# Substitutions in a nanobody against a Chloroflexota protein

The target was a virulence factor domain-containing protein from Chloroflexota, possibly a single domain of it.

Target sequence: MATIRIMYWKEIPVQIQILDGPNSKSIQLDSRFQEGVDAIAMFDGSAGTDAYIDSWHWGKEQNITTNAETESKNLADQYNKNFPNDFVKRIRDLHRSGTRKPSPGAVDHWLN

Starting nanobody (VHH): QVQLVESGGGLVQAGGSLRLSCAASERTFSEYVMGWFRQAPGKEREFVAAIFWTGGRTDYADSVKGRFTISRDNNKNTISLQMNSLKPEDTAVYYCAAKRIQSGGSGRESDKHWGQGTQVTVSS

Backbone model:
């Protein structure tokens, strides 16, 4: 039985992990996600501090009942294609307005 | 429980180089973020560098950018810190650290695992 989980830096997804017993496999999302982490970490003061290392978290695990490779690839494609191109700006706006929730999954609704 | 063992510290002249190494007792890279911290006498421990599971992604304190390079060897379960252009201000005990990636949005200082430290002394 396999599970999928997403690695986040605060609310920003960066990687999909497939867990199959003791084995794991990872799919890196497009580079724009890690670049977004860098930009937000500079903006919110996390860069170069403990906060940067302390803010990596897993999202909720999903059980896979079909082909894990196909499902994980489809999930990665969904993020790469549908996650807003302006998500860095959106996060900055939320932060300035005091409504930012810097936690895993908080902005996944932006996929649609 | 992960155990971390640092090596490679020593005495070096200003402008010199050292390479630190940290061996982990168990597989760390899929479940941990790893990095280096340092503590000079009378000062708080400060972040130096971190490296992440996704390969080339690194972060550095401003004071060491361009001089230090963190790297990893997943097969040997080690991370290294190449320290170039060393200054007397770099004198400190250097600690390897591993933080398990947790579910949820909160990390706690007690979740880091620390090595014993290795002394780096840079003479002027």
């Amino acid at each position: 039985m396999a599970t999928i989980r997403i690695m986040y830096w605060k609310e920003i997804p960066v990687q999909i992990q497939i867990l199959d017993g003791p084995n794991s496999k990872s799919i890196q999302l497009d580079s724009r996600f890690q670049e977004g982490v860098d930009a937000i970490a500079m903006f919110d003061g996390s860069a170069g501090t403990d906060a940067y290392i302390d803010s990596w978290h897993w999202g909720k695990e999903q059980n896979i009942t079909t082909n894990a490779e196909t499902e994980s690839k489809n999930l990665a494609d969904q993020y790469n294609k549908n996650f807003p191109n302006d998500f860095v700006k959106r996060i900055r706006d939320l932060h300035r307005s005091g409504t930012r929730k810097p936690s895993p999954g908080a902005v996944d609704h932006w996929l649609n | 429980q992960v155990q971390l063992v640092e090596s490679g510290g020593g005495l070096v002249q200003a402008g010199g180089s050292l390479r630190l190494s940290c061996a982990a007792s168990e597989r760390t890279f899929s479940e941990y973020v790893m990095g280096w911290f340092r503590q000079a006498p009378g000062k708080e421990r400060e972040f130096v560098a971190a490296i992440f599971w996704t390969g080339g992604r690194t972060d550095y304190a401003d004071s060491v950018k361009g001089r230090f390079t963190i790297s990893r060897d997943n097969n040997k379960n080690t991370i290294s810190l190449q320290m170039n252009s060393l200054k007397p201000e770099d004198t400190a005990v250097y600690y390897c650290a591993a933080k398990r990636i947790q579910s949820g949005g909160s990390g706690r200082e007690s979740d880091k695992h620390w090595g014993q430290g290795t002394q780096v002394t840079v003479s002027s």

The site combined a helical patch around target Tyr52 and Ile53 with strands carrying Met7, Trp56, His57 and Trp58, bordered by polar residues and loops. Numbering runs sequentially along each chain and follows no antibody scheme. Every structure, and every gain, loss or lack of change in binding, was computed rather than measured.

## G104N

This CDR3 substitution was predicted to leave binding about the same as in the starting design, the first incumbent. Gly104 had only grazed target His57, Trp58 and Pro104. Asn104 made a backbone-to-backbone hydrogen bond with Trp58, an interaction that needs no particular side chain.

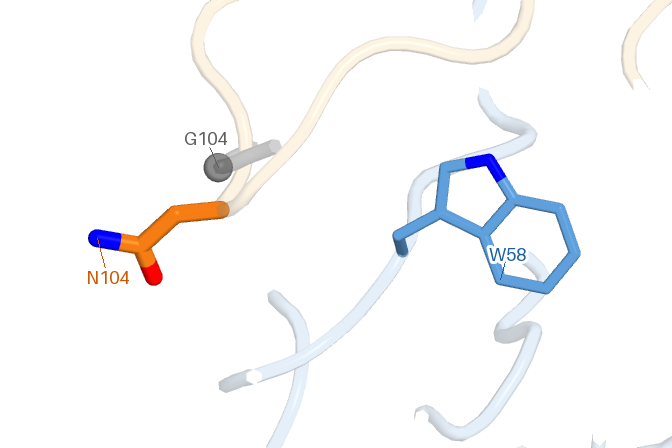
G104N beside target Trp58, with the old residue in gray, the new one in orange and the target in blue. Dashes in these pictures mark polar contacts in a single prediction; only those that persist from model to model count as bonds in the text.

## G105L

No appreciable change in binding was predicted for G105L. The CDR3 glycine had brushed target His57, Ser103 and Pro104, and leucine merely skimmed His57, so its added hydrophobic surface apparently went unused.

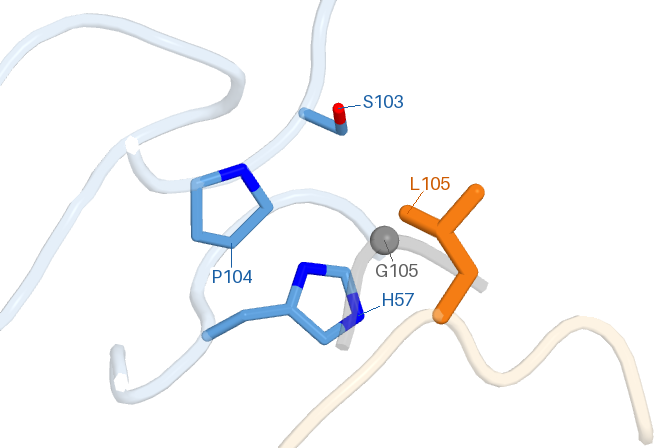
G105L with target His57, Ser103 and Pro104.

## S106N

S106N was predicted to have little effect on binding. The backbone of Ser106 in CDR3 had hydrogen-bonded to target His57, whereas Asn106 made no lasting contact. That bond therefore seemed dispensable.

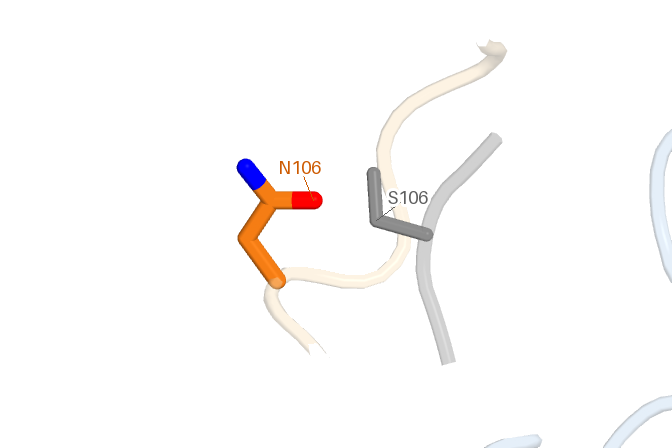
S106N, with the old binder overlaid on the new pose and no target residue near enough to draw.

## I101W

I101W was predicted to weaken binding severely. Ile101 in CDR3 had nestled against target Met7, Trp56, His57 and Trp58, with a backbone hydrogen bond to Trp58. The variant could not be placed reliably, so crowding by the bulky indole was only a plausible explanation.

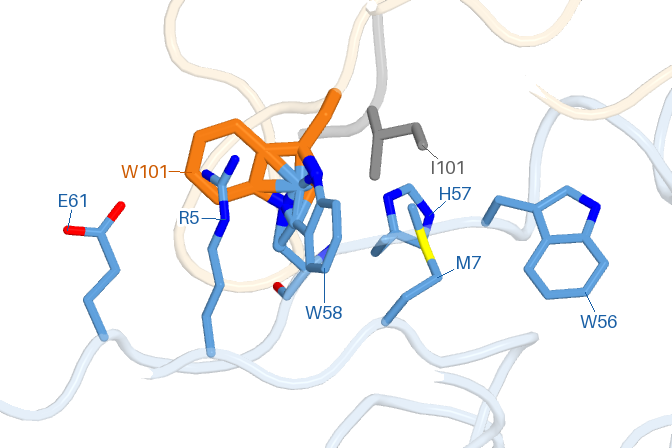
I101W among target Arg5, Met7, Trp56, His57, Trp58 and Glu61.

## I101Y

Tyrosine at the same position was predicted to impair binding. Its long, polar-tipped ring may have fitted poorly where isoleucine had met target Met7 and the two tryptophans, but the modelled complex was too uncertain to show new contacts.

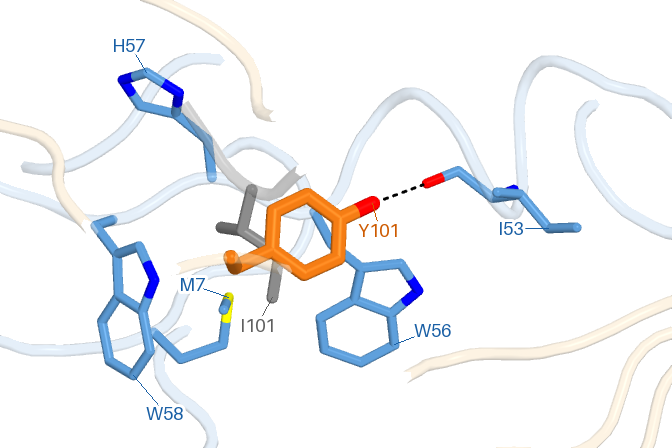
I101Y with target Met7, Ile53, Trp56, His57 and Trp58.

## I101L

I101L was predicted to weaken binding, again without a trustworthy binding geometry. Leucine matches isoleucine in size and hydrophobicity but branches farther from the backbone, suggesting that shape mattered here. The starting design remained the incumbent.

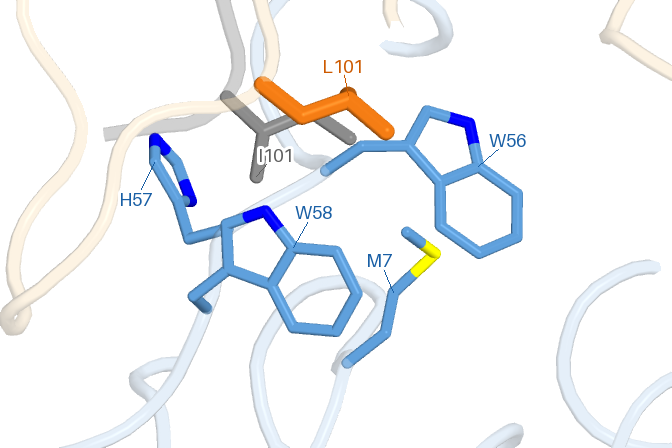
I101L near target Met7, Trp56, His57 and Trp58.

## G105Y

G105Y was predicted to strengthen binding, and this variant became the incumbent. Where glycine had made only glancing contacts, Tyr105 lay against target Gly59 and Lys60 and hydrogen-bonded to the backbone of target Pro104. A flat ring bearing a hydroxyl probably suited this edge in a way leucine had not. Elsewhere, binder Phe52 exchanged contact with target Tyr52 for Met7.

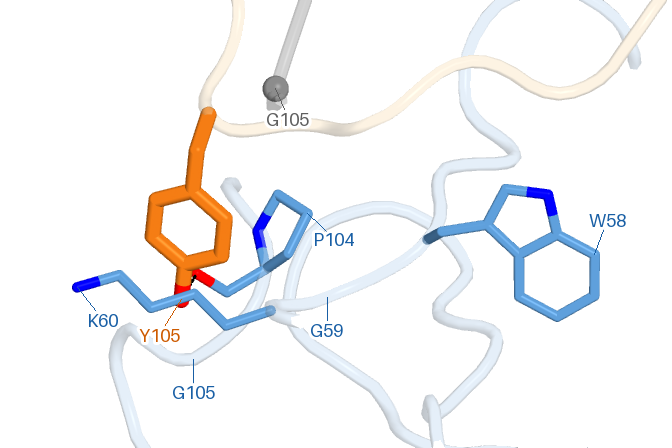
G105Y near target Gly59, Lys60 and Pro104, with the old binder overlaid on the new pose.

## G56E

Predicted binding was essentially unchanged by G56E, which was not kept. Neither glycine nor glutamate at this CDR2 position held a persistent target contact, leaving the new charge without an evident partner.

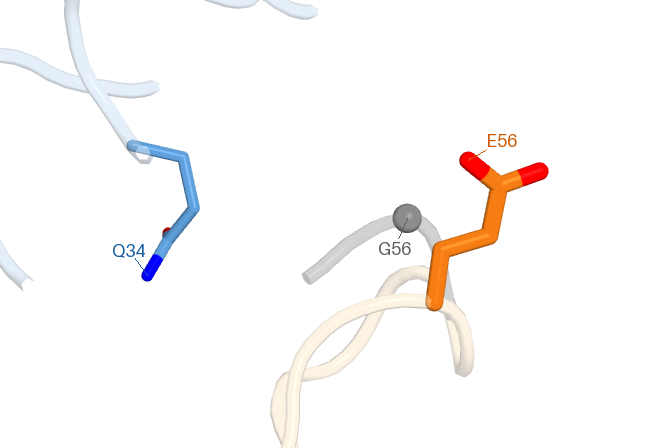
G56E with target Gln34.

## Y105P

Replacing Tyr105 with proline was predicted to impair binding. The packing against target Gly59 and Lys60 disappeared, the hydrogen bond to Pro104 gave way to a faint touch, and the binder shifted. Both the missing aromatic ring and proline's constrained backbone may have contributed.

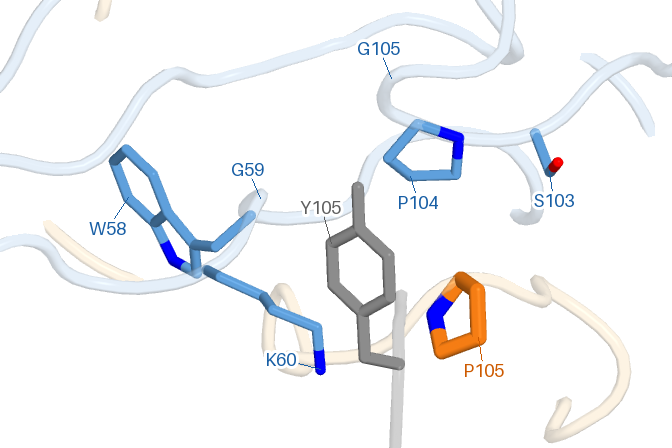
Y105P with target Trp58, Gly59, Lys60 and Pro104.

## R57N

R57N in CDR2 was predicted to improve binding, making G105Y+R57N the incumbent. Arg57 had simply rested against target Gln34. Asn57 hydrogen-bonded to target Gln28 and Gln34 and packed against Gln34 and Trp56. Its short amide, able to donate and accept hydrogen bonds, seemed better matched to these glutamines than a long cation.

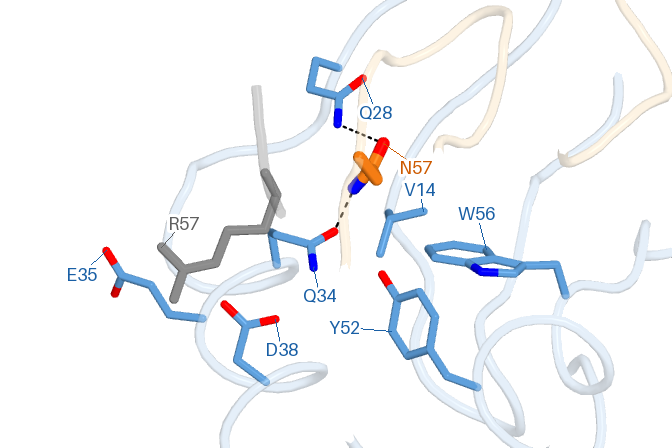
R57N among target Gln28, Gln34, Asp38, Tyr52 and Trp56.

## I101P

I101P was predicted to leave binding much as it was, and Ile101 stayed. Proline retained contact with target Met7 and Trp56 but gave up His57 and Trp58, including the backbone hydrogen bond. New contacts from binder Phe52 and Trp53 may have compensated, and proline's compact ring perhaps fitted where leucine and the aromatics had not.

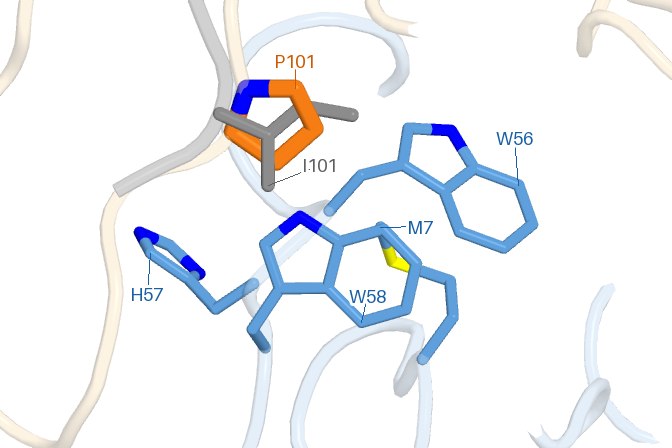
I101P with target Met7, Trp56, His57 and Trp58.

## E31Q

The CDR1 substitution E31Q was predicted to weaken binding. Glu31 had formed a salt bridge with target Arg5, whereas glutamine only grazed Arg5 and Trp58. Because the two side chains are similar in shape, the lost charge was the likeliest cause.

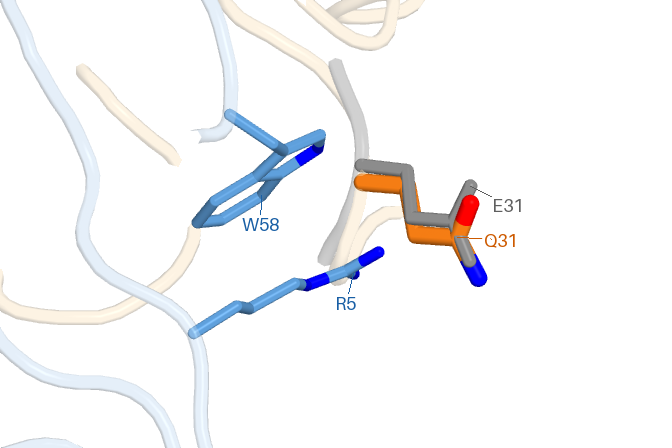
E31Q beside target Arg5 and Trp58.

## D59L

Leucine at CDR2 position 59 was predicted to impair binding. Asp59 had touched target Tyr52 and hydrogen-bonded to the backbone of Gly48. Leucine kept Tyr52 and reached Trp56 but lost the bond, while binder Glu109 let go of target His57. The added packing apparently did not repay these losses.

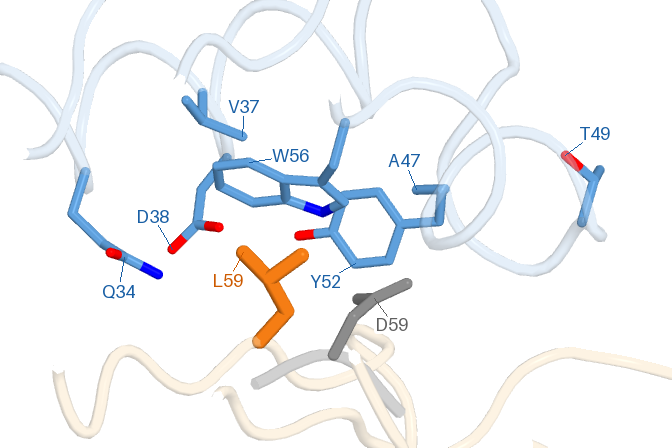
D59L among target Asp38, Ala47, Thr49, Tyr52 and Trp56.

## S103T

S103T in CDR3 was predicted to weaken binding. Serine had skimmed target His57 and Trp58, and threonine skimmed Trp58 and Gly59, which explained little. Binder Tyr105 did lose its contact with target Gly59, so the extra methyl group may have disturbed the loop.

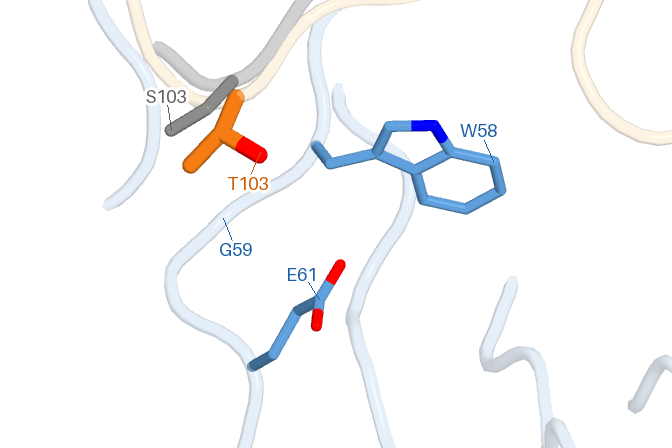
S103T with target Trp58, Gly59 and Glu61.

## T54L

The predicted effect of T54L on binding was neutral, and the incumbent stood. Thr54 in CDR2 had hydrogen-bonded to target Gln15, while leucine leaned on Gln17 and Ser26 instead, apparently an even trade.

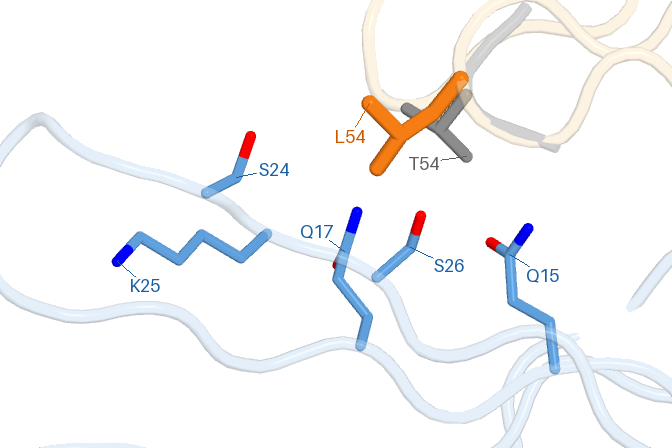
T54L near target Gln15, Gln17 and Ser26.

## Y105D

Aspartate in place of Tyr105 was predicted to impair binding. It lost the packing against target Gly59 and Lys60 and only brushed His57, Ser103 and Pro104. No salt bridge formed with Lys60, suggesting that reach and surface counted for more here than negative charge.

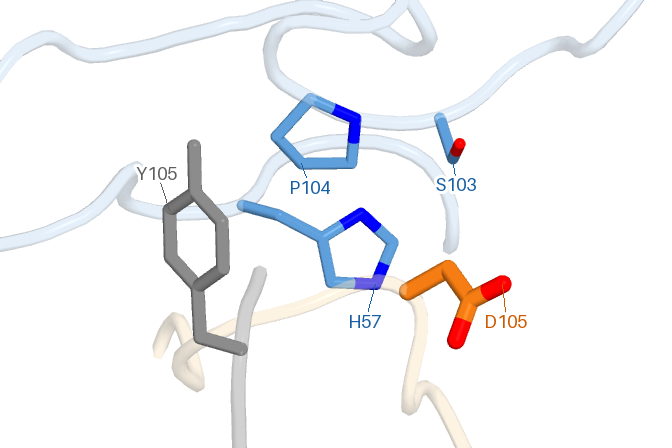
Y105D near target His57, Ser103 and Pro104, with the old binder overlaid on the new pose.

## F52L

F52L in CDR2 was predicted to strengthen binding greatly and joined the incumbent. Phe52 had contacted target Met7, whereas Leu52 engaged both Met7 and Trp56. Binder Glu31 also gained contact with target Trp58, as did binder Phe47 and Lys99 with target Ile53. The smaller, more flexible side chain may have let the whole interface settle more closely.

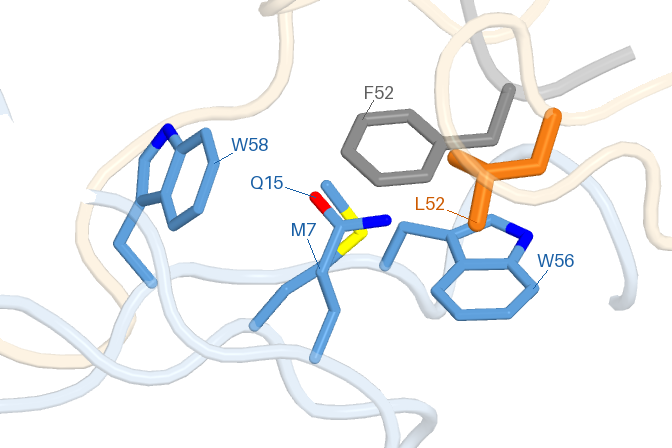
F52L with target Met7, Gln15, Trp56 and Trp58.

## G55Q

G55Q was predicted to make no real difference to binding and was not retained. Gly55 in CDR2 had scarcely reached target Gln15 and Gln28. Glutamine packed against both and hydrogen-bonded to Gln15, so the contacts alone did not explain the lack of gain.

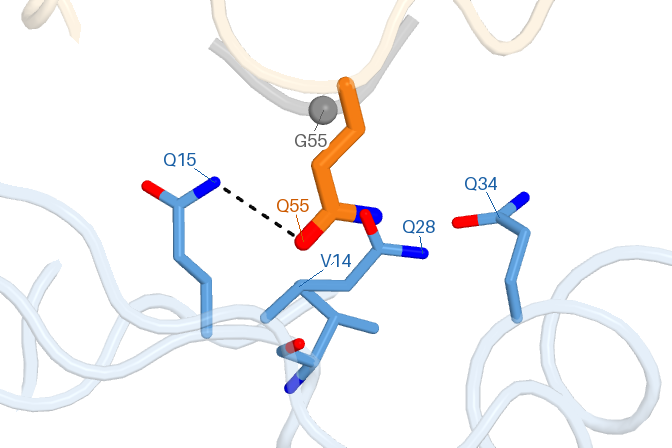
G55Q among target Val14, Gln15, Gln28 and Gln34.

## F52L+R57N+G105Y

The best design carried these three substitutions and was predicted to bind far more strongly than the starting nanobody, with a confidently modelled interface.

Final sequence: QVQLVESGGGLVQAGGSLRLSCAASERTFSEYVMGWFRQAPGKEREFVAAILWTGGNTDYADSVKGRFTISRDNNKNTISLQMNSLKPEDTAVYYCAAKRIQSGYSGRESDKHWGQGTQVTVSS

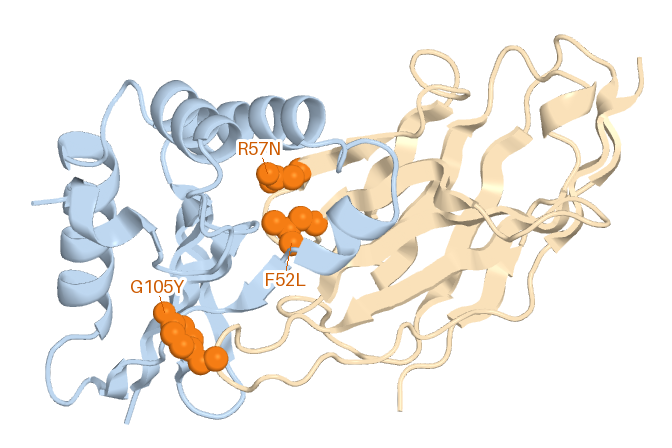
The final complex, with the target in pale blue, the binder in pale orange and the substituted side chains as orange spheres.

## What the target favored

At the hydrophobic center, target Met7 and Trp56, the predictions favored modest aliphatic side chains: leucine at binder position 52 and isoleucine at 101, where proline was tolerated. Binder Val33, Phe37, Phe47 and Ala50 covered the patch around target Ile53, and the CDR3 backbone bonded to target Trp58. Those four side chains were never varied.

Around this center, the predictions favored specific pairings: a short amide at binder position 57 for target Gln34, an acid at 31 for target Arg5, aspartate at 59 for the backbone of target Gly48, and tyrosine at 105 for target Gly59, Lys60 and Pro104.

On the binder, they argued against tryptophan, tyrosine or leucine at 101, proline or aspartate in place of Tyr105, glutamine at 31, leucine at 59 and threonine at 103. The substitutions tried at 54, 55, 56, 104 and 106 brought no predicted benefit, even when they added contacts.